# Mutations in a minibinder against a VapC family toxin

A tryptophan on a helix of the target, a bacterial VapC family toxin from a type II toxin-antitoxin system, marks the site examined here. Around it lie other nonpolar side chains, several charged ones and a proline-containing loop. The binder is a 69-residue miniprotein that meets this surface with a helix, loops and several strands.

Target sequence: MRYLLDTCVISEFTKPQPSPTVIQWLAAQDEFNLTLCTPTIYELKRGIERLEAGKRKTFLQLWLENNVIERFEQRLYNIDADVALCWGEMQSKLERVGKPMPVLGSLIAATAIFHDLTLVTRNIKDFEISGVKLFNPWDIYPPYGGLTYGG

Starting binder sequence: PPKYERLAPNDPEAFQILYHTDEAEELAVFFEDNTEYWVVRYQGQVYAIAIETDPETGEQRIFVYRRVN

In silico complex, binder last:
């Protein structure tokens, strides 16, 4: 199963104590099944650029621009023509029922729908109307049987 | 002597340390093989942060090393 990580999954690690279930879920995944899209890169870049000048900002700029971009290269989806067509169809349908999504979230959802990805997010309710497959690692019952591995 | 393990470039633990650099206790700064290392303690764990330059392209990457002993 392949996943598109919403920005909130990455931002969870700005907390001094990130959610244990998010940590455990990420650690259990095959990295090549995890993907990002360019709207998430936009959100991360904007957040970093708002920081005060200094060592922290420099470190995070290098991390995003070099480490993340290079590591996800083939697993980083653009908003290309195919995704844009999917996006237009999806948002038009939602507009007809009076429930259009905000632009950025709708782009993320359309990316996941077009590429048949499960969107990993805490914000399940924001995406339900789009019909995208959803998974919330904050509210999972551990499918791994907890931490009891018998000898 | 201290041993360090390099975290994967996109490791969430590495991102966490970089994000919280200002809250970490700086223990040392040293130079080795043309690379500057910032050694910090965060929540009881010791890390080294380094900006490494590709000698062919000049491109910089940031790495976080976790102390394992």
């Amino acid at each position: 199963m392949r996943y598109l990580l919403d920005t909130c999954v990455i931002s969870e690690f700005t907390k001094p104590q990130p959610s244990p279930t998010v940590i455990q879920w990420l650690a259990a995944q095959d990295e090549f099944n995890l993907t990002l899209c360019t709207p998430t890169i936009y959100e991360l870049k904007r957040g970093i650029e708002r920081l005060e000048a200094g060592k922290r900002k420099t470190f995070l700029q290098l991390w995003l621009e070099n480490n993340v971009i290079e590591r996800f290269e083939q697993r980083l989806y653009n908003i290309d023509a195919d995704v844009a067509l999917c996006w237009g169809e999806m948002q038009s349908k939602l507009e007809r029922v009076g429930k259009p999504m905000p632009v950025l979230g709708s782009l993320i959802a359309a990316t996941a729908i077009f590429h048949d990805l499960t969107l990993v997010t805490r914000n399940i309710k924001d995406f339900e109307i789009s019909g995208v497959k959803l998974f919330n690692p904050w509210d999972i019952y551990p499918p791994y049987g907890g931490l009891t591995y018998g000898g | 002597p201290p041993k360090y393990e390099r975290l994967a470039p996109n490791d969430p633990e590495a991102f966490q340390i970089l994000y919280h650099t200002d809250e970490a206790e700086e223990l040392a700064v040293f130079f080795e093989d043309n690379t500057e290392y910032w050694v910090v303690r965060y929540q009881g764990q010791v890390y080294a942060i380094a900006i490494e330059t590709d000698p062919e392209t000049g491109e910089q990457r940031i790495f976080v090393y976790r102390r394992v002993n």

All structures and outcomes come from a predictive model, and real binding may differ. Each trial mutates the incumbent, the best binder so far, and is compared with it.

## Trial 1: N10Y and Y19E

N10Y and Y19E together bring a large predicted loss. In the starting binder, loop residue Asn10 hydrogen bonds to target Glu31, while helix residue Tyr19 rests against target Thr14 and Leu60 and makes a backbone hydrogen bond with Arg56. The variant cannot be placed reliably, so its contacts are unknown and neither mutation can be singled out.

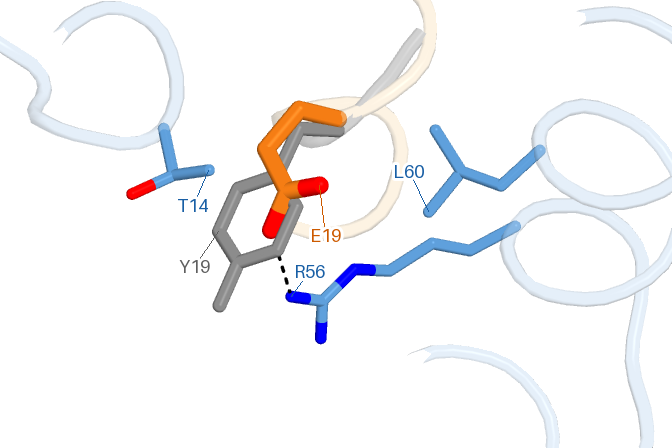
Y19E near target Thr14, Arg56 and Leu60, with the old side chain in gray, the new one in orange and target residues in blue. In every panel, a dashed line is a polar contact in that particular model; the discussion ignores those that don't recur across predictions.

## Trial 2: F15R and E59M

With F15R and E59M, computed binding falls sharply. Binder Phe15 projects from the helix into a largely nonpolar pocket formed by target Ile10, Phe13, Thr14, Leu60 and Trp63, whereas strand residue Glu59 only grazes target Asn66. No dependable complex emerges. The cost of burying a charged arginine is the likelier cause, although it is not isolated.

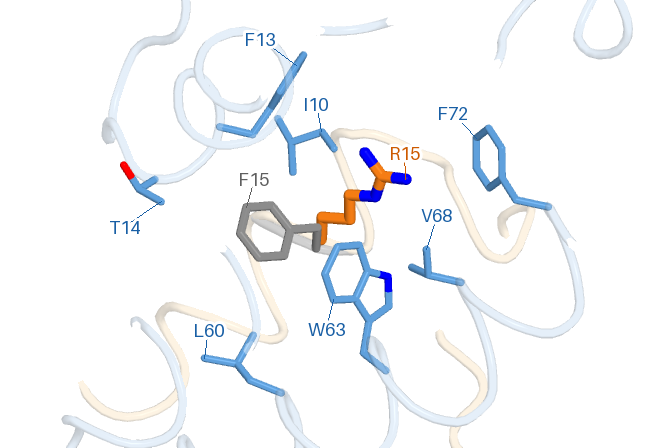
F15R, overlaid on the earlier pose, with target Ile10, Phe13, Thr14, Leu60 and Trp63.

## Trial 3: T21I

T21I comes out far ahead in the prediction and becomes the incumbent. Threonine at this binder helix position touches target Phe59; isoleucine keeps that contact and also reaches Lys55 and Arg56. A larger, nonpolar side chain probably covers the aromatic ring and the aliphatic stems of the basic residues better. Binder Glu23 also gains a salt bridge to target Arg56.

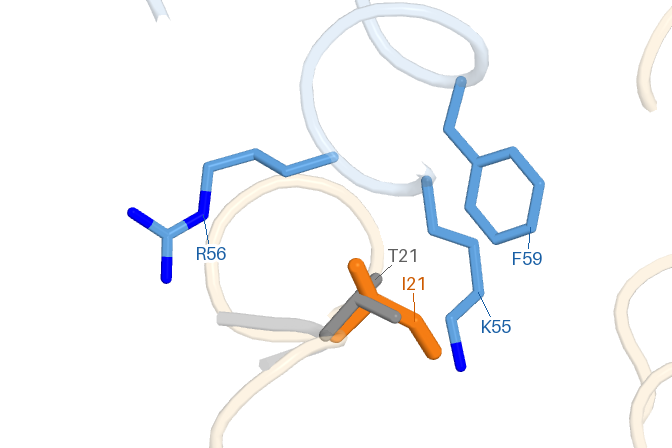
T21I with target Lys55, Arg56 and Phe59.

## Trial 4: Q16H and D22N

The helix mutations Q16H and D22N raise computed binding, and both are carried forward. Binder His16 preserves the glutamine's hydrogen bonds to the backbone of target Lys15 and Pro16 and its contact with Pro18, and adds packing against Phe13 and Tyr149. Binder Asn22 gives up the aspartate's salt bridge to target Arg56, and the Glu23 bridge goes too. A ring that both packs and hydrogen bonds may outweigh these losses, but the mutations are not tested separately.

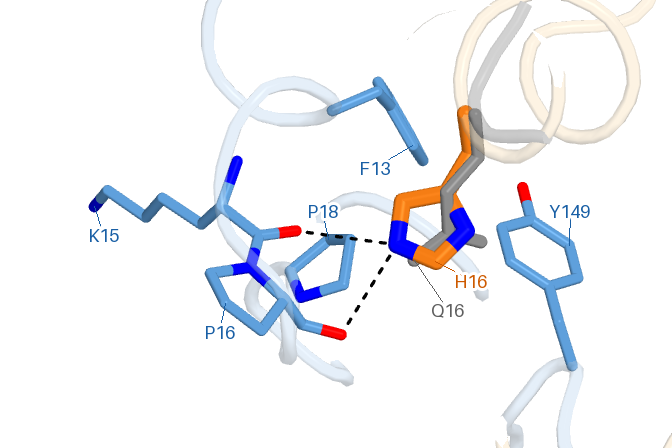
Q16H with target Phe13, Lys15, Pro16, Pro18 and Tyr149.

## Trial 5: A14I and W38F

A14I with W38F scores above the incumbent in the model and replaces it. On the binder helix, Ala14 has no steady target contact, and isoleucine only brushes target Trp63 and Asn67. On a binder strand, Phe38 lies against target Lys55 and Phe59, as the tryptophan does. Binder Glu26 gains a salt bridge to Lys55, possibly helped by the smaller ring, but the contacts do not show which mutation is responsible.

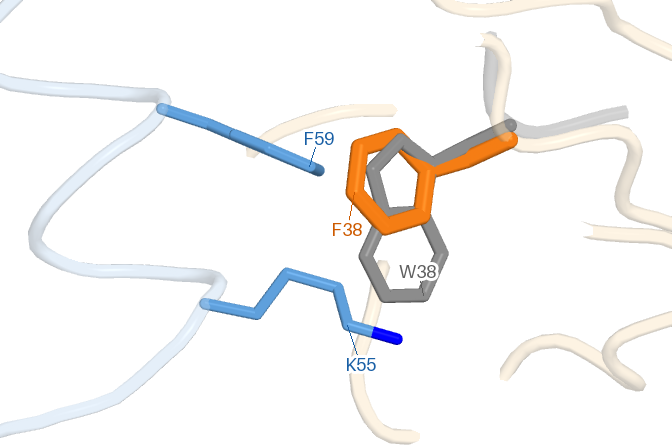
W38F with target Lys55 and Phe59.

## Trial 6: I14V

I14V leaves computed binding essentially unchanged, so the incumbent keeps Ile14. Either side chain makes only glancing contact with target Trp63 and Asn67, which suggests that the extra carbon adds little here.

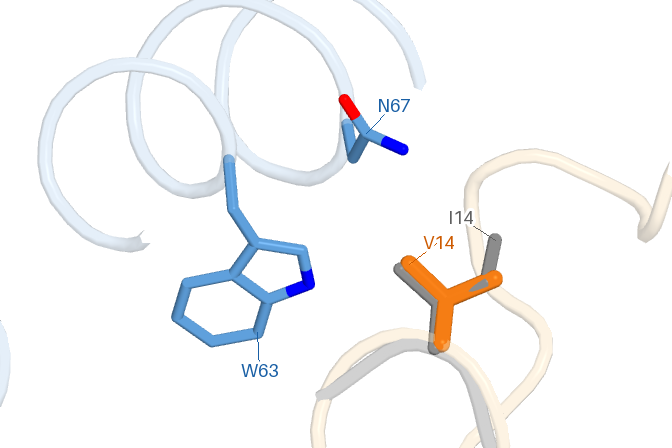
I14V with target Trp63 and Asn67.

## Trial 7: F15E and L18S

F15E and L18S put the variant behind in the prediction. Binder Glu15 stays in the pocket but loses target Leu60. One helical turn away, binder Leu18 covers target Phe59 and Trp63, while serine touches Phe59 and Leu60. Both mutations put polar groups against a nonpolar surface, where shedding water is probably poorly repaid.

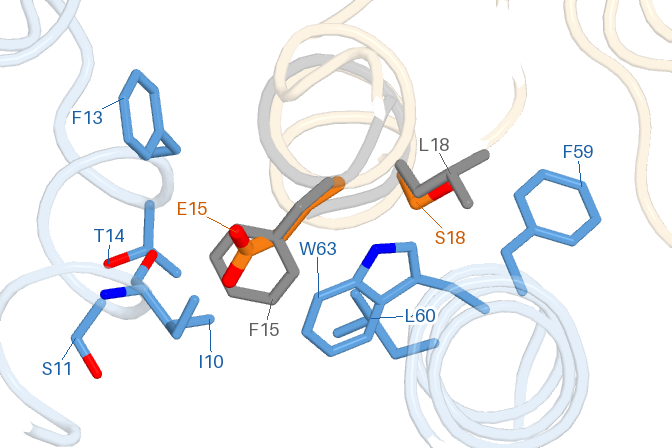
F15E and L18S with target Ile10, Phe13, Thr14, Phe59, Leu60 and Trp63.

## Trial 8: Y19R

By the model, Y19R makes the binder much less likely to bind. Arginine keeps the tyrosine's contact with target Thr14 but loses the backbone hydrogen bond with target Arg56 and brings a positive charge close to that residue. Repulsion is a plausible contributor. Glutamate here also accompanies a large predicted loss in trial 1, so the position may need an uncharged ring more than an opposite charge.

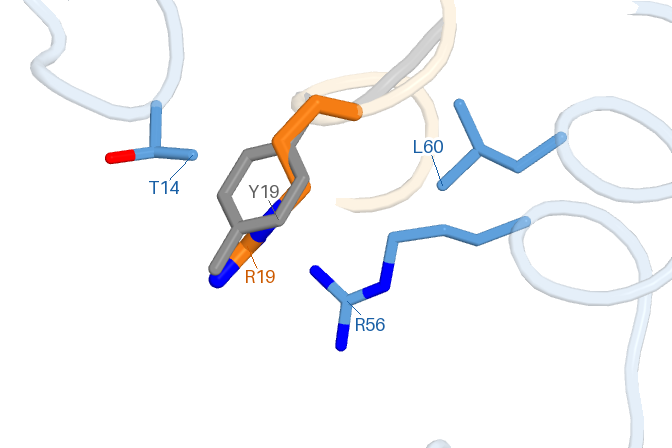
Y19R with target Thr14, Arg56 and Leu60.

## Trial 9: N10Q

N10Q scores level with the incumbent in the model and is not retained. Binder Asn10 touches target Glu31, and the longer glutamine adds a hydrogen bond to it. Elsewhere, contacts with target Tyr149 and Gly150 disappear. These changes may cancel, or each may be worth little at the edge of the site.

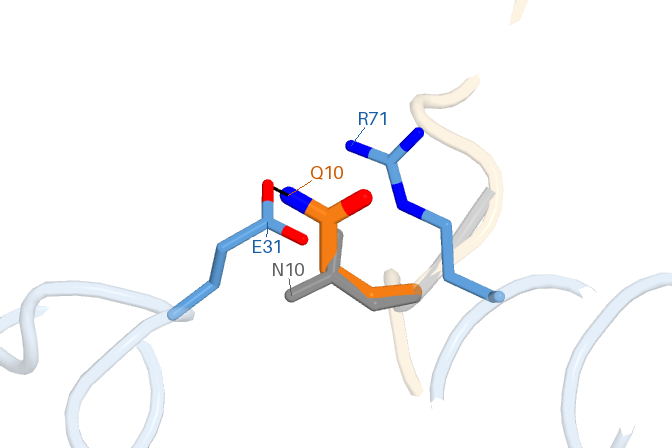
N10Q with target Glu31 and Arg71.

## Trial 10: F15L and H16N

Combining F15L and H16N gives neither a predicted gain nor a loss, and the incumbent stands. Binder Leu15 keeps the pocket contacts apart from target Leu60. Binder Asn16 loses the histidine's packing but still hydrogen bonds to the target backbone, now at Phe13 and Lys15. The pair seems tolerated because one position stays nonpolar and the other remains a hydrogen bond donor.

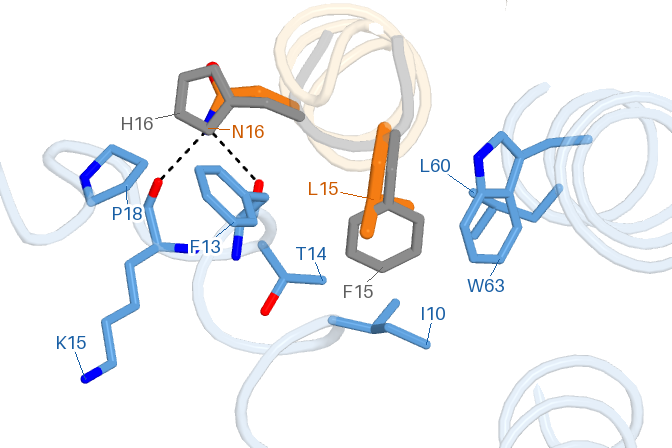
F15L and H16N with target Ile10, Phe13, Thr14, Lys15, Pro18, Leu60 and Trp63.

## Trial 11: F15Y

Computed binding holds steady with F15Y, which is not adopted. Binder Tyr15 contacts target Ile10, Thr14, Leu60 and Trp63, giving up only Phe13. The pocket apparently accommodates a hydroxyl on the ring without rewarding it.

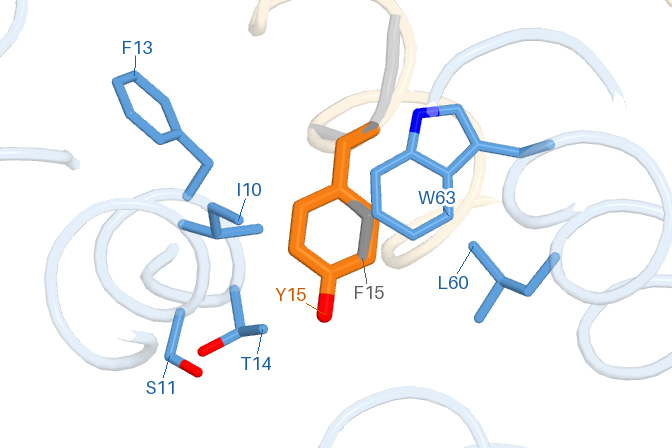
F15Y with target Ile10, Phe13, Thr14, Leu60 and Trp63.

## Trial 12: H16E and G44E

H16E and G44E produce a steep predicted loss. Binder Glu16 loses the hydrogen bonds to target Lys15 and Pro16 and only skims Phe13, Pro16 and Pro18. Unlike glutamine, histidine or asparagine, a charged carboxylate cannot donate to backbone carbonyls, which may explain the result. In a binder loop, Gly44 lightly touches target Gly151 and glutamate finds no steady partner; it could also strain the turn.

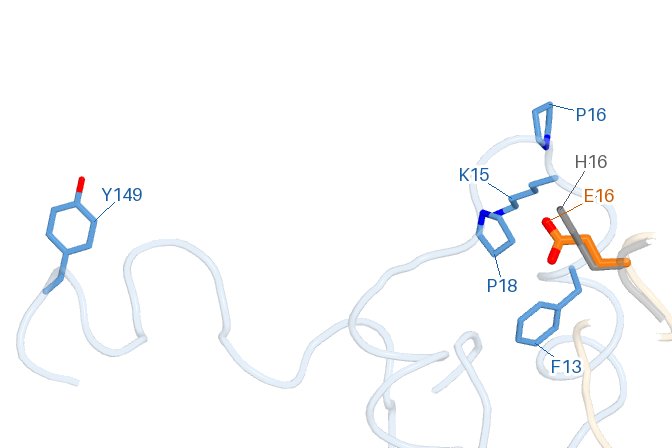
H16E with target Phe13, Lys15, Pro16, Pro18 and Tyr149.

## Trial 13: H20Q and E26R

The variant carrying H20Q and E26R falls far behind in the prediction. In the incumbent, helix residue His20 hydrogen bonds to the backbone of target Thr14 and Lys15 and rests on Pro16, while strand residue Glu26 pairs with target Lys55. The variant adopts a different pose, with Gln20 grazing target Asn67 and Arg71 and Arg26 bonding to the backbone of target Ala27. Either the lost histidine or the charge reversal beside Lys55 could displace the binder.

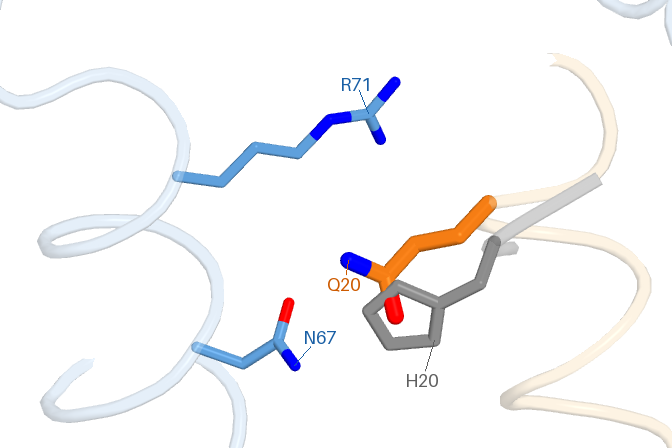
H20Q with target Asn67 and Arg71, the old binder overlaid on the new pose.

## Trial 14: D11F

D11F lowers computed binding. Binder loop residue Asp11 has only slight contact with target Tyr149, whereas phenylalanine reaches target Leu5, Ile10, Trp63 and Phe72. Meanwhile, binder Pro9 loses its hold on target Asn67 and Arg71, and Asn10 leaves Glu31. The new nonpolar packing may therefore come at the cost of rearranging the loop.

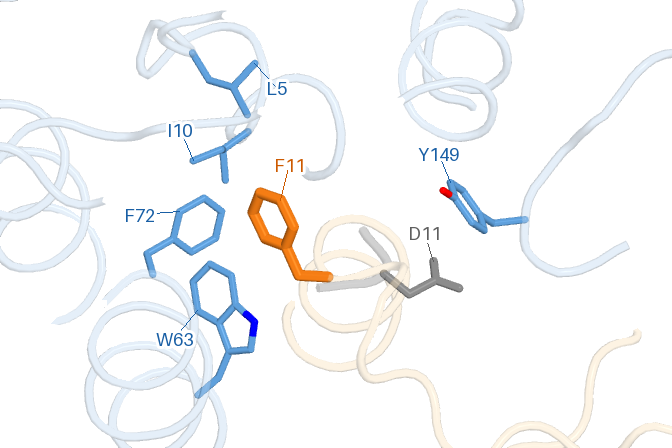
D11F with target Leu5, Ile10, Trp63, Phe72 and Tyr149.

## Trial 15: N10M and Q43P

N10M with Q43P scores below the incumbent in the model. Binder Met10 trades target Glu31 for Val68 and Phe72. Binder loop residue Gln43 hydrogen bonds to target Gln17 and the backbone of Pro16 and Gly151, while proline makes no lasting contact. Proline has neither a polar side chain nor a backbone NH, so loss of this network is a reasonable, though unisolated, explanation.

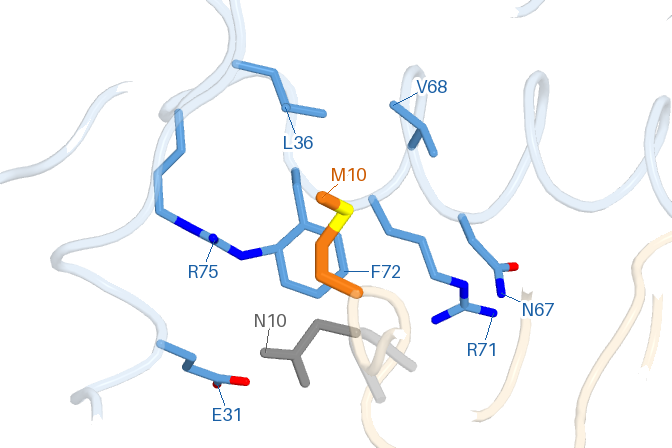
N10M with target Glu31, Val68 and Phe72.

## Trial 16: N10E and H16V

Computed binding drops heavily with N10E and H16V. Binder Glu10 sits against target Glu31 and Arg71, a mixed electrostatic setting. Binder Val16 retains only target Phe13, with no hydrogen bonds to the target loop, and binder His20 loses its packing on Pro16. Together with trial 12, this suggests that position 16 needs a donor, although both trials include a second mutation.

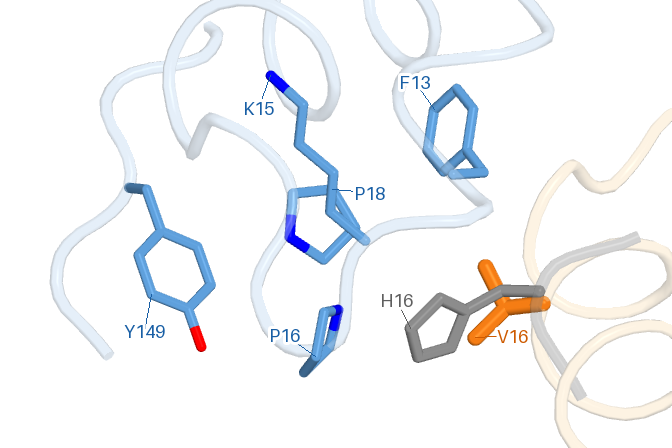
H16V with target Phe13, Lys15, Pro16, Pro18 and Tyr149.

## Trial 17: L18Q and I62L

L18Q and I62L make binding less likely, by the model. On a binder strand, Leu62 reproduces the isoleucine's packing against target Phe59 and Leu62 and its backbone hydrogen bond with Asn66. Binder Gln18 exchanges target Trp63 for Leu60, as serine does in trial 7, and binder Phe15 loses target Ile10. The polar residue at position 18 is thus the more probable cause.

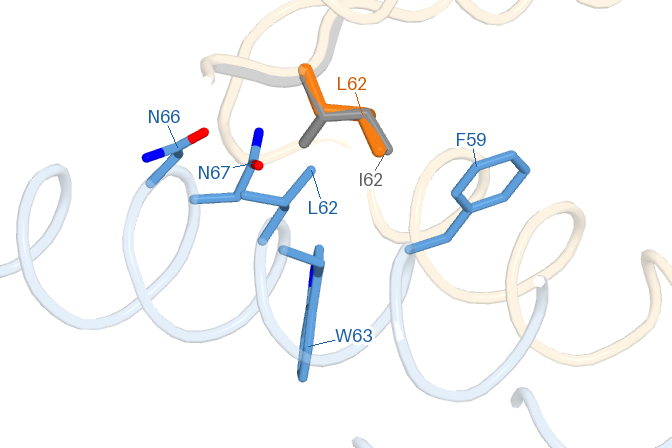
I62L with target Phe59, Leu62 and Asn66.

## Trial 18: F15R and Q60Y

F15R paired with Q60Y scores far below the incumbent in the model. The mutations replace the binder's pocket-filling Phe15 and strand residue Gln60, which lies against target Leu62. The prediction settles on no reliable arrangement. Trial 2 ends the same way with a different partner mutation, which points to arginine in the nonpolar pocket as the shared cause.

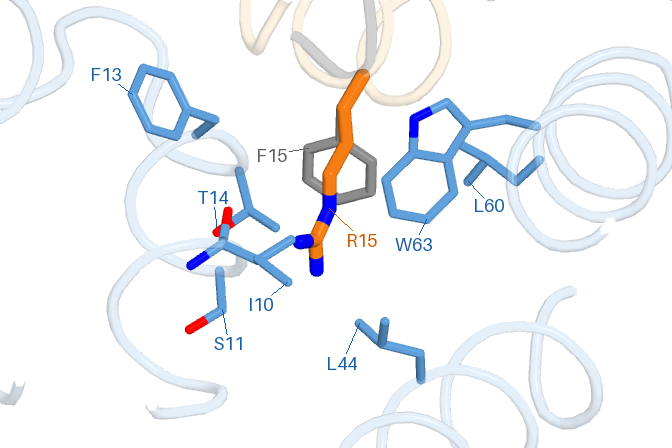
F15R, overlaid on the earlier pose, with target Ile10, Phe13, Thr14, Leu60 and Trp63.

## The resulting design

The best design overall is the one from trial 5, carrying A14I, Q16H, T21I, D22N and W38F. Its interface is modelled with confidence, and its computed binding is far above that of the starting binder.

Final binder sequence: PPKYERLAPNDPEIFHILYHINEAEELAVFFEDNTEYFVVRYQGQVYAIAIETDPETGEQRIFVYRRVN

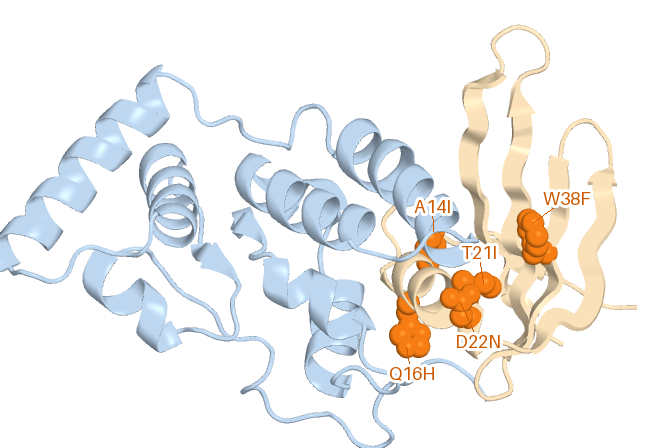
The final complex, with the target in pale blue, the binder in pale orange and side chains that differ from the start as orange spheres.

## What the target wants from a binder

The predictions favor nonpolar coverage of target Phe59, Trp63 and the adjoining pocket. Binder position 15 suits phenylalanine, with tyrosine and apparently leucine tolerated. Leu18, Ile21, Phe38, Ile49, Ile51 and Ile62 of the binder surround target Phe59, and isoleucine at position 21 is the only predicted gain traced to a single mutation. Position 19 does best with its tyrosine.

Along the target's Thr14 to Pro18 stretch, the model favors hydrogen bond donors: histidine, or a side-chain amide, at binder position 16, supported by His20 and Gln43. Binder Glu26 and Arg61 complement target Lys55 and Glu70. Positions 10 and 14 accept conservative changes without predicted benefit.

The predictions argue against charge at binder positions 15 and 19, polar residues at 18, glutamate or valine at 16, and phenylalanine at 11. They also discourage disturbing His20, Glu26 or Gln43. Apart from Y19R and D11F, these cautions rest on paired mutations and are correspondingly less certain.